Designing a minibinder for a THUMP domain

A phenylalanine on a beta strand is the landmark of this site, with a helix to one side and a sheet bearing tyrosines and charged residues to the other. It belongs to the target, the THUMP domain of a probable tRNA sulfurtransferase from Methanothermobacter thermautotrophicus. All structures and binding effects here are computed, not measured in a lab.

Target sequence: DEALDRLSKIFGIVSFSPAVTAETGFDSIEDSLREYIHELRSEGLLTSRTPFAIRCRRVGEHDFTSQEMAAFAGSVVVGEIGAPVDLGNPDLEIHLEIREDETYIYHRV

Starting binder, 63 residues: MDSSYRAILRDKALKKGIIISLADEESQEEFIEVAEKLMEEDGVSLNEFLELLKKFHPEGLNQ

Modelled complex:
């Protein structure tokens, strides 16, 4: 109640959006990403004509690099949707924020 | 400026399932404190919290 009033009065909010959580690892991230991009497709945000880019940022120690995961995630989107990759000027960015055990997935248009 | 502290605050929101950008550090601190009270203390779910954000702050919608 008091917290609701405080929330309503926060100034300076620029943007917000949800992120989904996956376990860190190729299999788990692939599964969550497939669900995520299916939802984007159902909303009309991702079609076979939508140029996209994967933005991958990794914190912690892993047996893969950010570049390896970004390439893998990009191949999942291409394979599932058929969208073109455009690293410099995408219409849709899909972000992977990779931590030790959990990875967060979100997008920007 | 930093950047380290603002990154820590951003990570706190991210761990709650929320990507958020705020204009200044004080607003970011207030957001985190309020989100912790609503979601951790009062049991407000992520979906409920996002609906409150949409209601109170439609200026932040980018989709």
């Amino acid at each position: 109640d008091e917290a609701l009033d405080r929330l309503s009065k926060i100034f300076g909010i620029v943007s917000f959006s949800p992120a989904v959580t996956a376990e860190t690892g190729f299999d788990s991230i692939e599964d969550s990403l497939r669900e995520y991009i299916h939802e984007l497709r159902s909303e009309g945000l991702l079609t076979s004509r939508t140029p996209f880019a994967i933005r991958c940022r990794r914190v912690g120690e892993h047996d893969f690099t950010s570049q390896e995961m970004a390439a893998f995630a990009g191949s999942v989107v291409v394979g599932e949707i058929g969208a073109p990759v455009d690293l410099g000027n995408p219409d849709l960015e899909i972000h992977l924020e990779i931590r030790e055990d959990e990875t967060y997935i979100y997008h920007r248009v | 400026m930093d950047s380290s502290y603002r990154a820590i605050l951003r990570d706190k929101a991210l761990k709650k399932g929320i990507i958020i950008s705020l204009a200044d550090e004080e607003s970011q601190e207030e957001f985190i404190e309020v989100a912790e009270k609503l979601m951790e203390e009062d049991g407000v779910s992520l979906n409920e919290f996002l609906e409150l954000l949409k209601k109170f702050h439609p200026e932040g919608l980018n989709q």

The binder's second strand pairs with the strand carrying target Phe16. Its two helices cover target Leu7, Ile10 and Phe16, while its first strand reaches target Glu97 and Arg99. Each round makes replacements in the best binder so far, called the parent.

Round 1. Is E30Q+V34M+H57L likely to make the binder stickier? Result: no, likely far less sticky. In the parent, Glu30 forms a salt bridge with target Arg6, Val34 rests against target Arg6 and Leu7, and His57 hydrogen-bonds to that leucine's backbone. The variant cannot be placed reliably on the target, and no single replacement can be blamed.

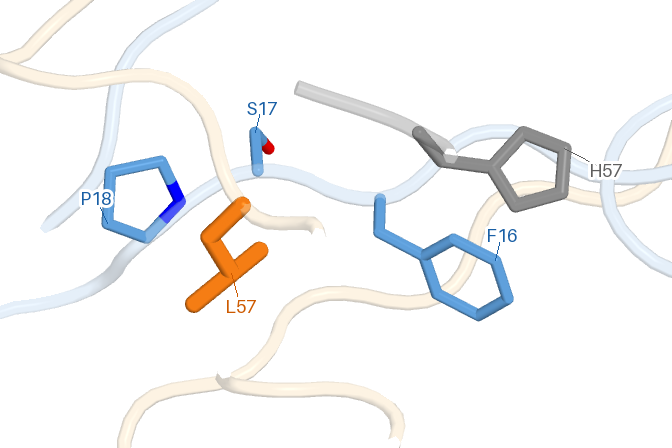
H57L near target Phe16, Ser17 and Pro18, with the old binder overlaid on the new pose, the old side chain gray, the new one orange and the target blue. Dashes in these pictures mark polar contacts in a single prediction; some don't hold up in repeat predictions, and the text doesn't count them.

Round 2. Does Q63S damage binding? Result: it doesn't; predicted binding is about the same, and the parent stays. The binder's last residue only grazes target Val109 as either glutamine or serine, so there is probably little to lose.

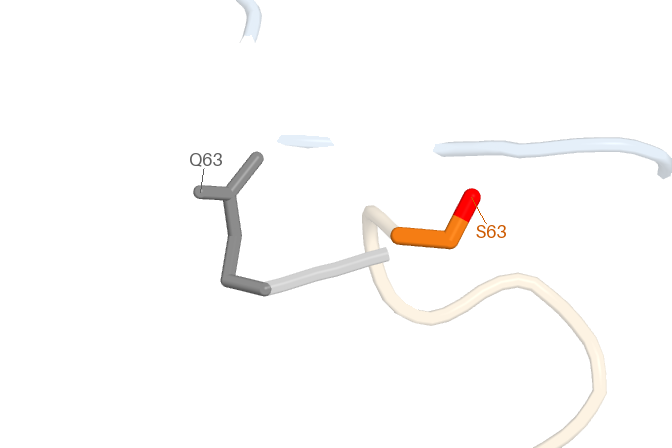
Q63S, with the old binder overlaid on the new pose and no target residue close enough to draw.

Round 3. How is binding affected by R10L? Result: negatively, with a large predicted loss. Arg10, on the binder's first strand, makes a salt bridge with target Glu97 and a hydrogen bond to target Tyr106. Leucine can make neither, which seems to outweigh any relief from removing a positive charge near target Arg57 and Arg99.

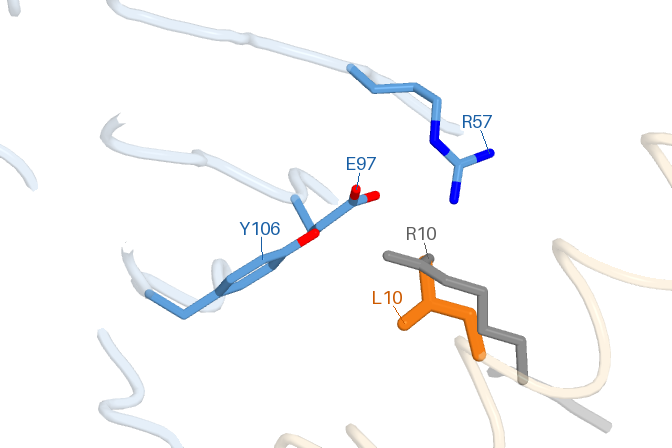
R10L beside target Arg57, Glu97 and Tyr106.

Round 4. Is I8V+I19V+D42Q likely to make the binder stickier? Result: yes, likely stickier, and this becomes the parent. On the pairing strand, Val19 keeps the backbone bond to target Ser17 and the packing against target Tyr106, but loses isoleucine's contact with target Ala19. Binder position 8 has no lasting contact either way, and Gln42 just brushes target Ala3. These contacts don't explain the gain.

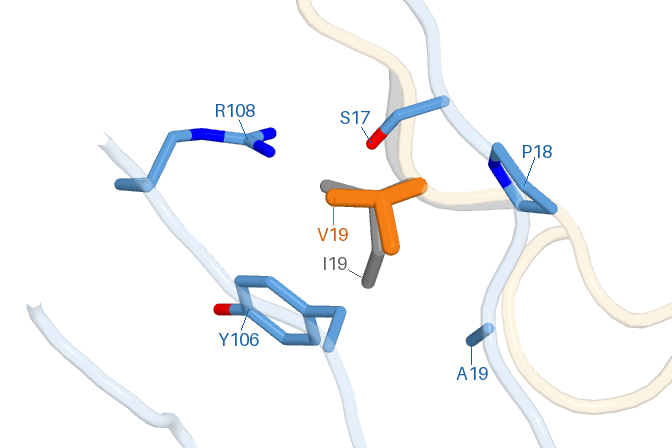
I19V among target Ser17, Pro18, Ala19, Tyr106 and Arg108.

Round 5. Does F56I damage binding? Result: it does; predicted binding suffers badly. Both side chains reach target Leu7 and Ser8 from the binder's second helix, but binder Leu38 now loses target Leu4 and binder His57 loses target Ile10. Although other contacts appear, the broad aromatic ring may seat the helices better than branched isoleucine does.

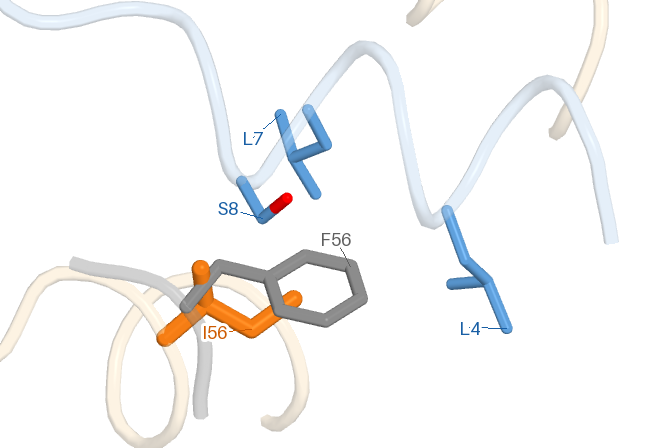
F56I against target Leu4, Leu7 and Ser8.

Round 6. How is binding affected by M1Q? Result: positively, though the predicted gain is slight, and Gln1 is carried forward. Neither methionine nor the more polar glutamine makes steady contact from this end of the binder, so the interface offers no explanation.

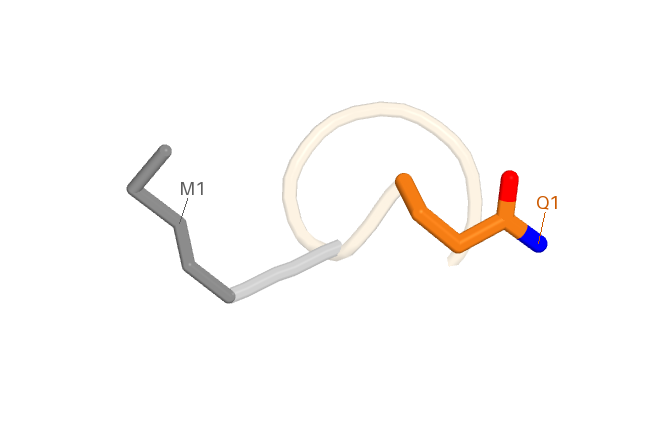
M1Q, with the old binder overlaid on the new pose and no target residue within drawing range.

Round 7. Is H57V likely to make the binder stickier? Result: no, likely less sticky. His57, in the loop after the binder's second helix, bonds to the backbone of target Leu7 and nestles against target Ile10 and Ile13. Valine's side chain cannot hydrogen-bond, and it ends up at target Ser17 and Pro18 in a shifted pose. Binder Ser21 also loses its backbone bond to target Val14, suggesting that the histidine helps align the wider interface.

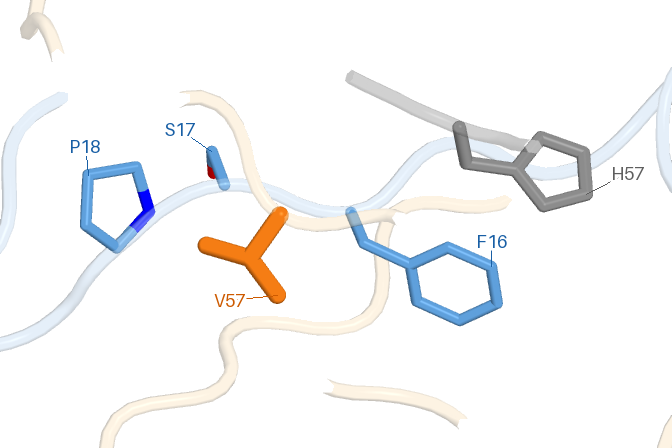
H57V near target Phe16, Ser17 and Pro18, with the old binder overlaid on the new pose.

Round 8. Does I20Q+L22N+G60R damage binding? Result: it does; modelled binding suffers greatly. The parent's Ile20 and Leu22 lie against target Phe16 and Ile13 respectively, and its Gly60 shares a backbone bond with that phenylalanine. The variant has no dependable pose. Polar side chains probably suit this greasy patch poorly, though the three effects can't be separated.

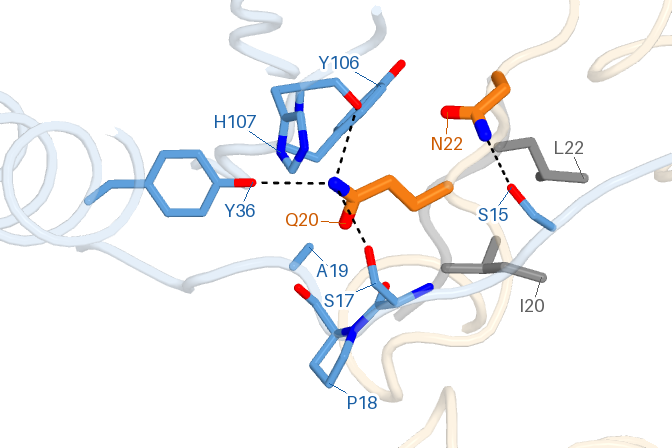
I20Q+L22N near target Ser15, Ser17, Pro18 and Tyr106, with the old binder overlaid on the new pose.

Round 9. How is binding affected by V19L+S27Y+L53I? Result: negatively, by a small predicted margin. Binder Leu19 adds contact with target Glu97 and Tyr104, and binder Ile53 adds target Ile13. Tyr27, on the first helix, trades serine's hydrogen bond to the backbone of target Phe11 for packing there and at Gly12. Meanwhile, binder Arg6 takes over the salt bridge to target Glu97 from Arg10, and binder Asp11 loses target Arg99. The extra packing apparently falls short of paying for the lost polar bonds.

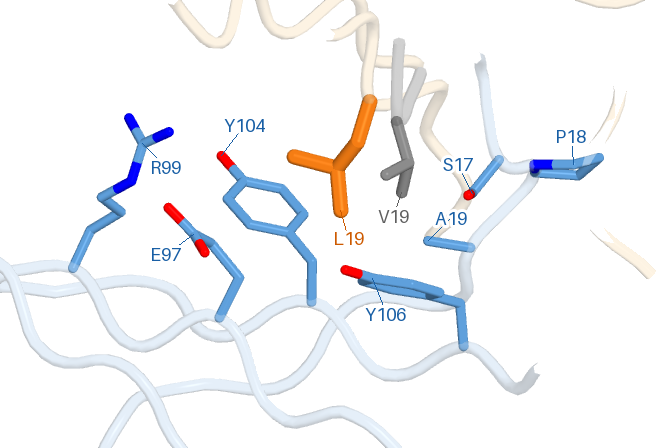
V19L among target Ser17, Glu97, Tyr104 and Tyr106.

Round 10. Is Q63S likely to make the current parent stickier? Result: no, likely unchanged, so Gln63 stays. Serine again only skims target Val109. Its binder neighbor Asn62 picks up contacts with target Val14 and Ser15, without evident benefit.

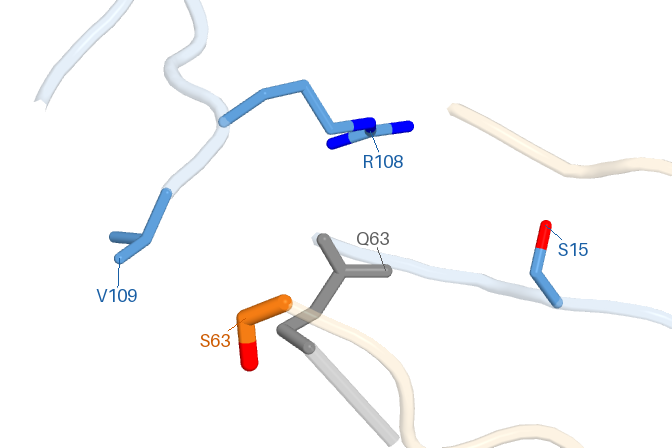
Q63S near target Ser15, Arg108 and Val109.

Round 11. Does G60L damage binding? Result: it does; predicted binding falls sharply. Leucine in this binder loop touches target Ile13, Val14 and Phe16, but glycine's backbone bond to Phe16 disappears. Glycine's small size and flexibility probably let the loop settle in a way that added hydrophobic contact can't make up for.

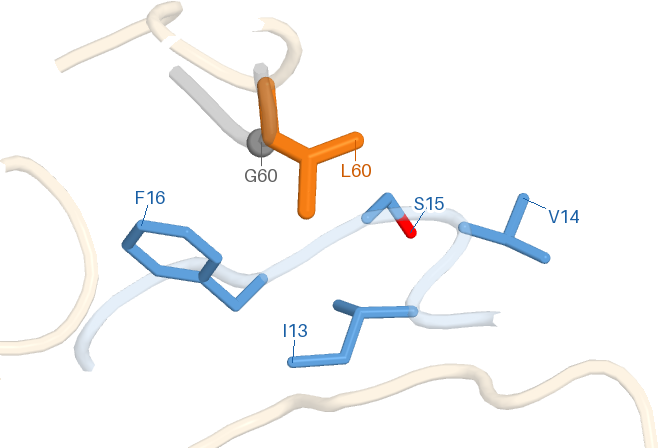
G60L against target Ile13, Val14, Ser15 and Phe16.

Round 12. How is binding affected by E30Q+H57Y+G60K? Result: negatively, with a large computed loss. Binder Tyr57 hydrogen-bonds to the target backbone from Leu7 to Ile10, and binder Lys60 keeps the backbone bond to target Phe16 while adding packing. But neutral Gln30 loses the salt bridge to target Arg6, and binder Lys54 leaves target Phe16. The missing charge or the bulkier loop could be responsible, or both.

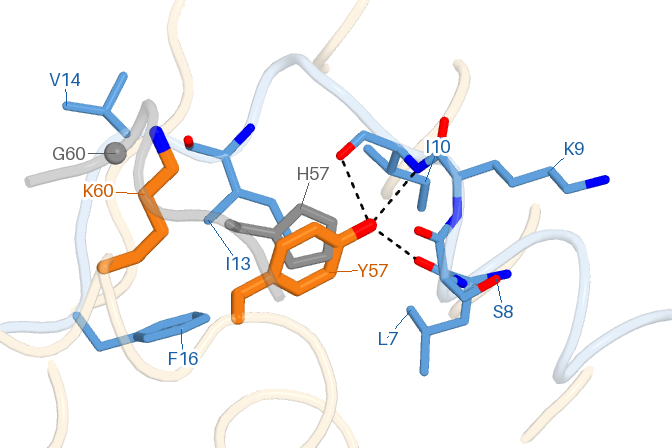
H57Y+G60K beside target Leu7, Ile10, Ile13 and Phe16.

Round 13. Is G17A likely to make the binder stickier? Result: no, likely far less sticky. This position on the pairing strand keeps its backbone bond to target Ala19. However, binder Arg10 loses target Glu97 and Tyr106, and binder Asp11 loses target Arg99, while Gln1 moves in to make hydrogen bonds. One added methyl group may be enough to rearrange the neighboring strand.

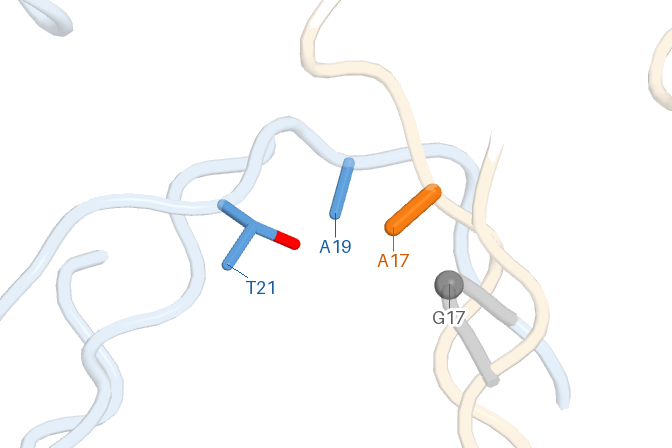
G17A beside target Ala19 and Thr21.

Round 14. Does H57N damage binding? Result: it does; predicted binding suffers severely, and no reliable pose emerges. Asparagine can donate a hydrogen bond, as histidine does to the backbone of target Leu7, but it has no ring to lay against target Ile10 and Ile13. Together with the valine result, this suggests the position needs both shape and polarity.

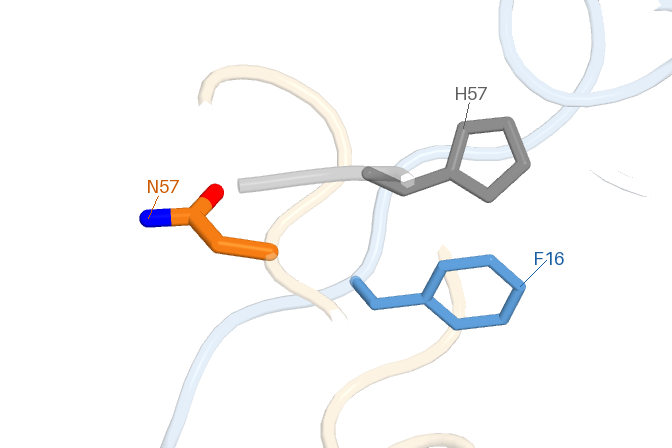
H57N near target Phe16, with the old binder overlaid on the new pose.

Round 15. How is binding affected by S4P+K15G+K37I? Result: positively; predicted binding improves, and this becomes the parent. Where binder Lys15 only grazed target Tyr104, Gly15 extends the backbone pairing to target Thr21. Pro4 gains a backbone bond to target Arg57, where serine had no steady contact. Ile37 removes a positive charge near target Arg6 and rests against target Ala3. The binder's first strand also changes partners: Arg6 pairs with target Glu97, Arg10 moves to target Glu102 and Tyr104, and Asp11 releases target Arg99. Any of the three replacements could contribute.

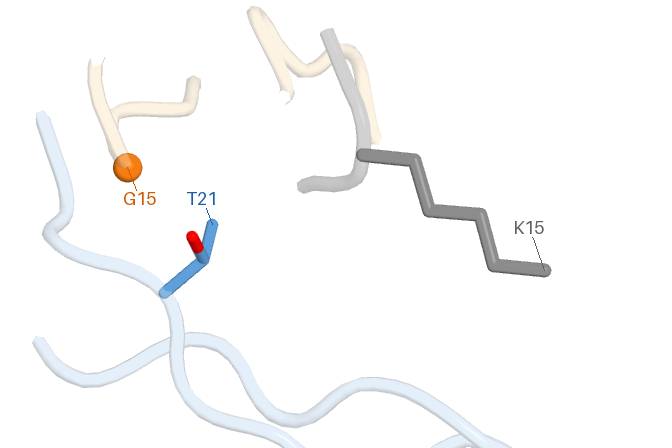
K15G beside target Thr21, with the old binder overlaid on the new pose.

Round 16. Is V8I+R10A+G17A likely to make the binder stickier? Result: no, likely unchanged, and the parent stays. Binder Ala10 gives up the salt bridge to target Glu102, and Ile8 keeps target Tyr104 but loses Arg99. Binder Ala17 retains its backbone bond and also reaches Tyr104. Replacing Arg10 or Gly17 was costly before, so perhaps both matter less once binder Arg6 serves target Glu97, though the replacements might also offset one another.

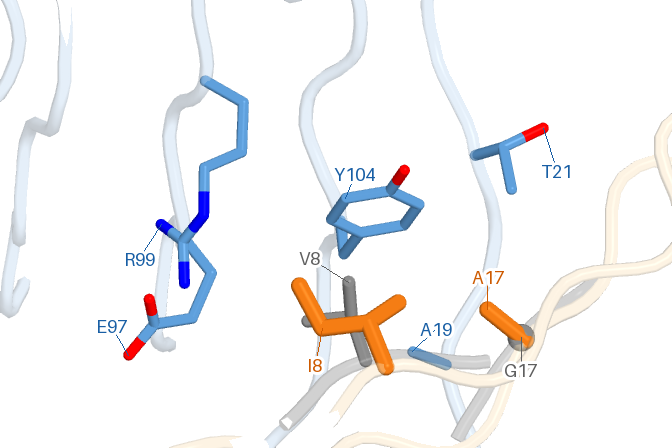
G17A+V8I among target Ala19, Thr21, Glu97, Arg99 and Tyr104.

Round 17. Does P4Y+G15H+L53F damage binding? Result: it does; predicted binding suffers. Binder Tyr4 keeps the backbone bond to target Arg57, while His15 retains only part of glycine's bonding to target Thr21. Binder Phe53 stays on target Phe16 and adds Ile13, which binder Phe31 loses. Weaker strand pairing or crowding between the helices could account for the drop.

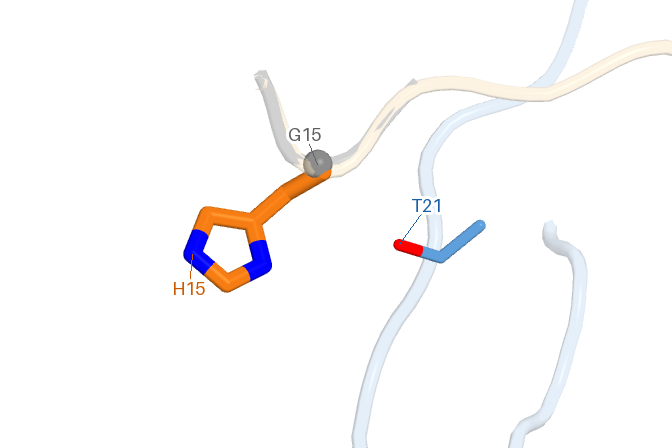
G15H beside target Thr21.

The best design is the parent from round 15, which carries M1Q+S4P+I8V+K15G+I19V+K37I+D42Q. Its interface is modelled with confidence, and it is predicted to bind far better than the start.

Final sequence: QDSPYRAVLRDKALGKGIVISLADEESQEEFIEVAEILMEEQGVSLNEFLELLKKFHPEGLNQ

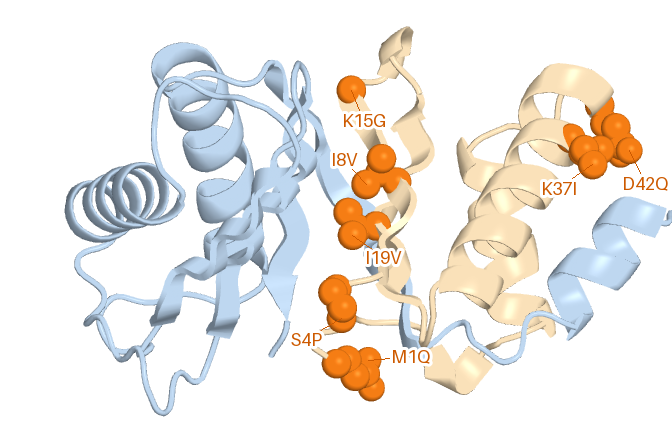
The final complex, with the target pale blue, the binder pale orange and side chains that differ from the start shown as orange spheres.

So what does this target want? The predictions favor a binder strand that pairs along the target backbone from Gly12 to Thr21, through binder positions 15, 17, 19, 21 and 23. The best design uses glycine at 15 and 17 and valine at 19, although Gly15 and Val19 were never tested alone. Beside that strand, the models favor an arginine that can reach target Glu97, from either position 10 or position 6.

Over target Leu7, Ile13 and Phe16, they favor hydrophobic cover from binder residues such as Leu22, Phe31 and Leu53. The clearest preferences are for aromatic Phe56, the hydrogen-bonding ring of His57 and tiny Gly60. Near target Arg6, acidic Glu30 and an uncharged residue at 37 look suitable, on evidence from combined replacements only. The predictions argue against adding bulk at 60, removing the rings at 56 and 57, or leaving target Glu97 without a partner, even when new contacts appear elsewhere.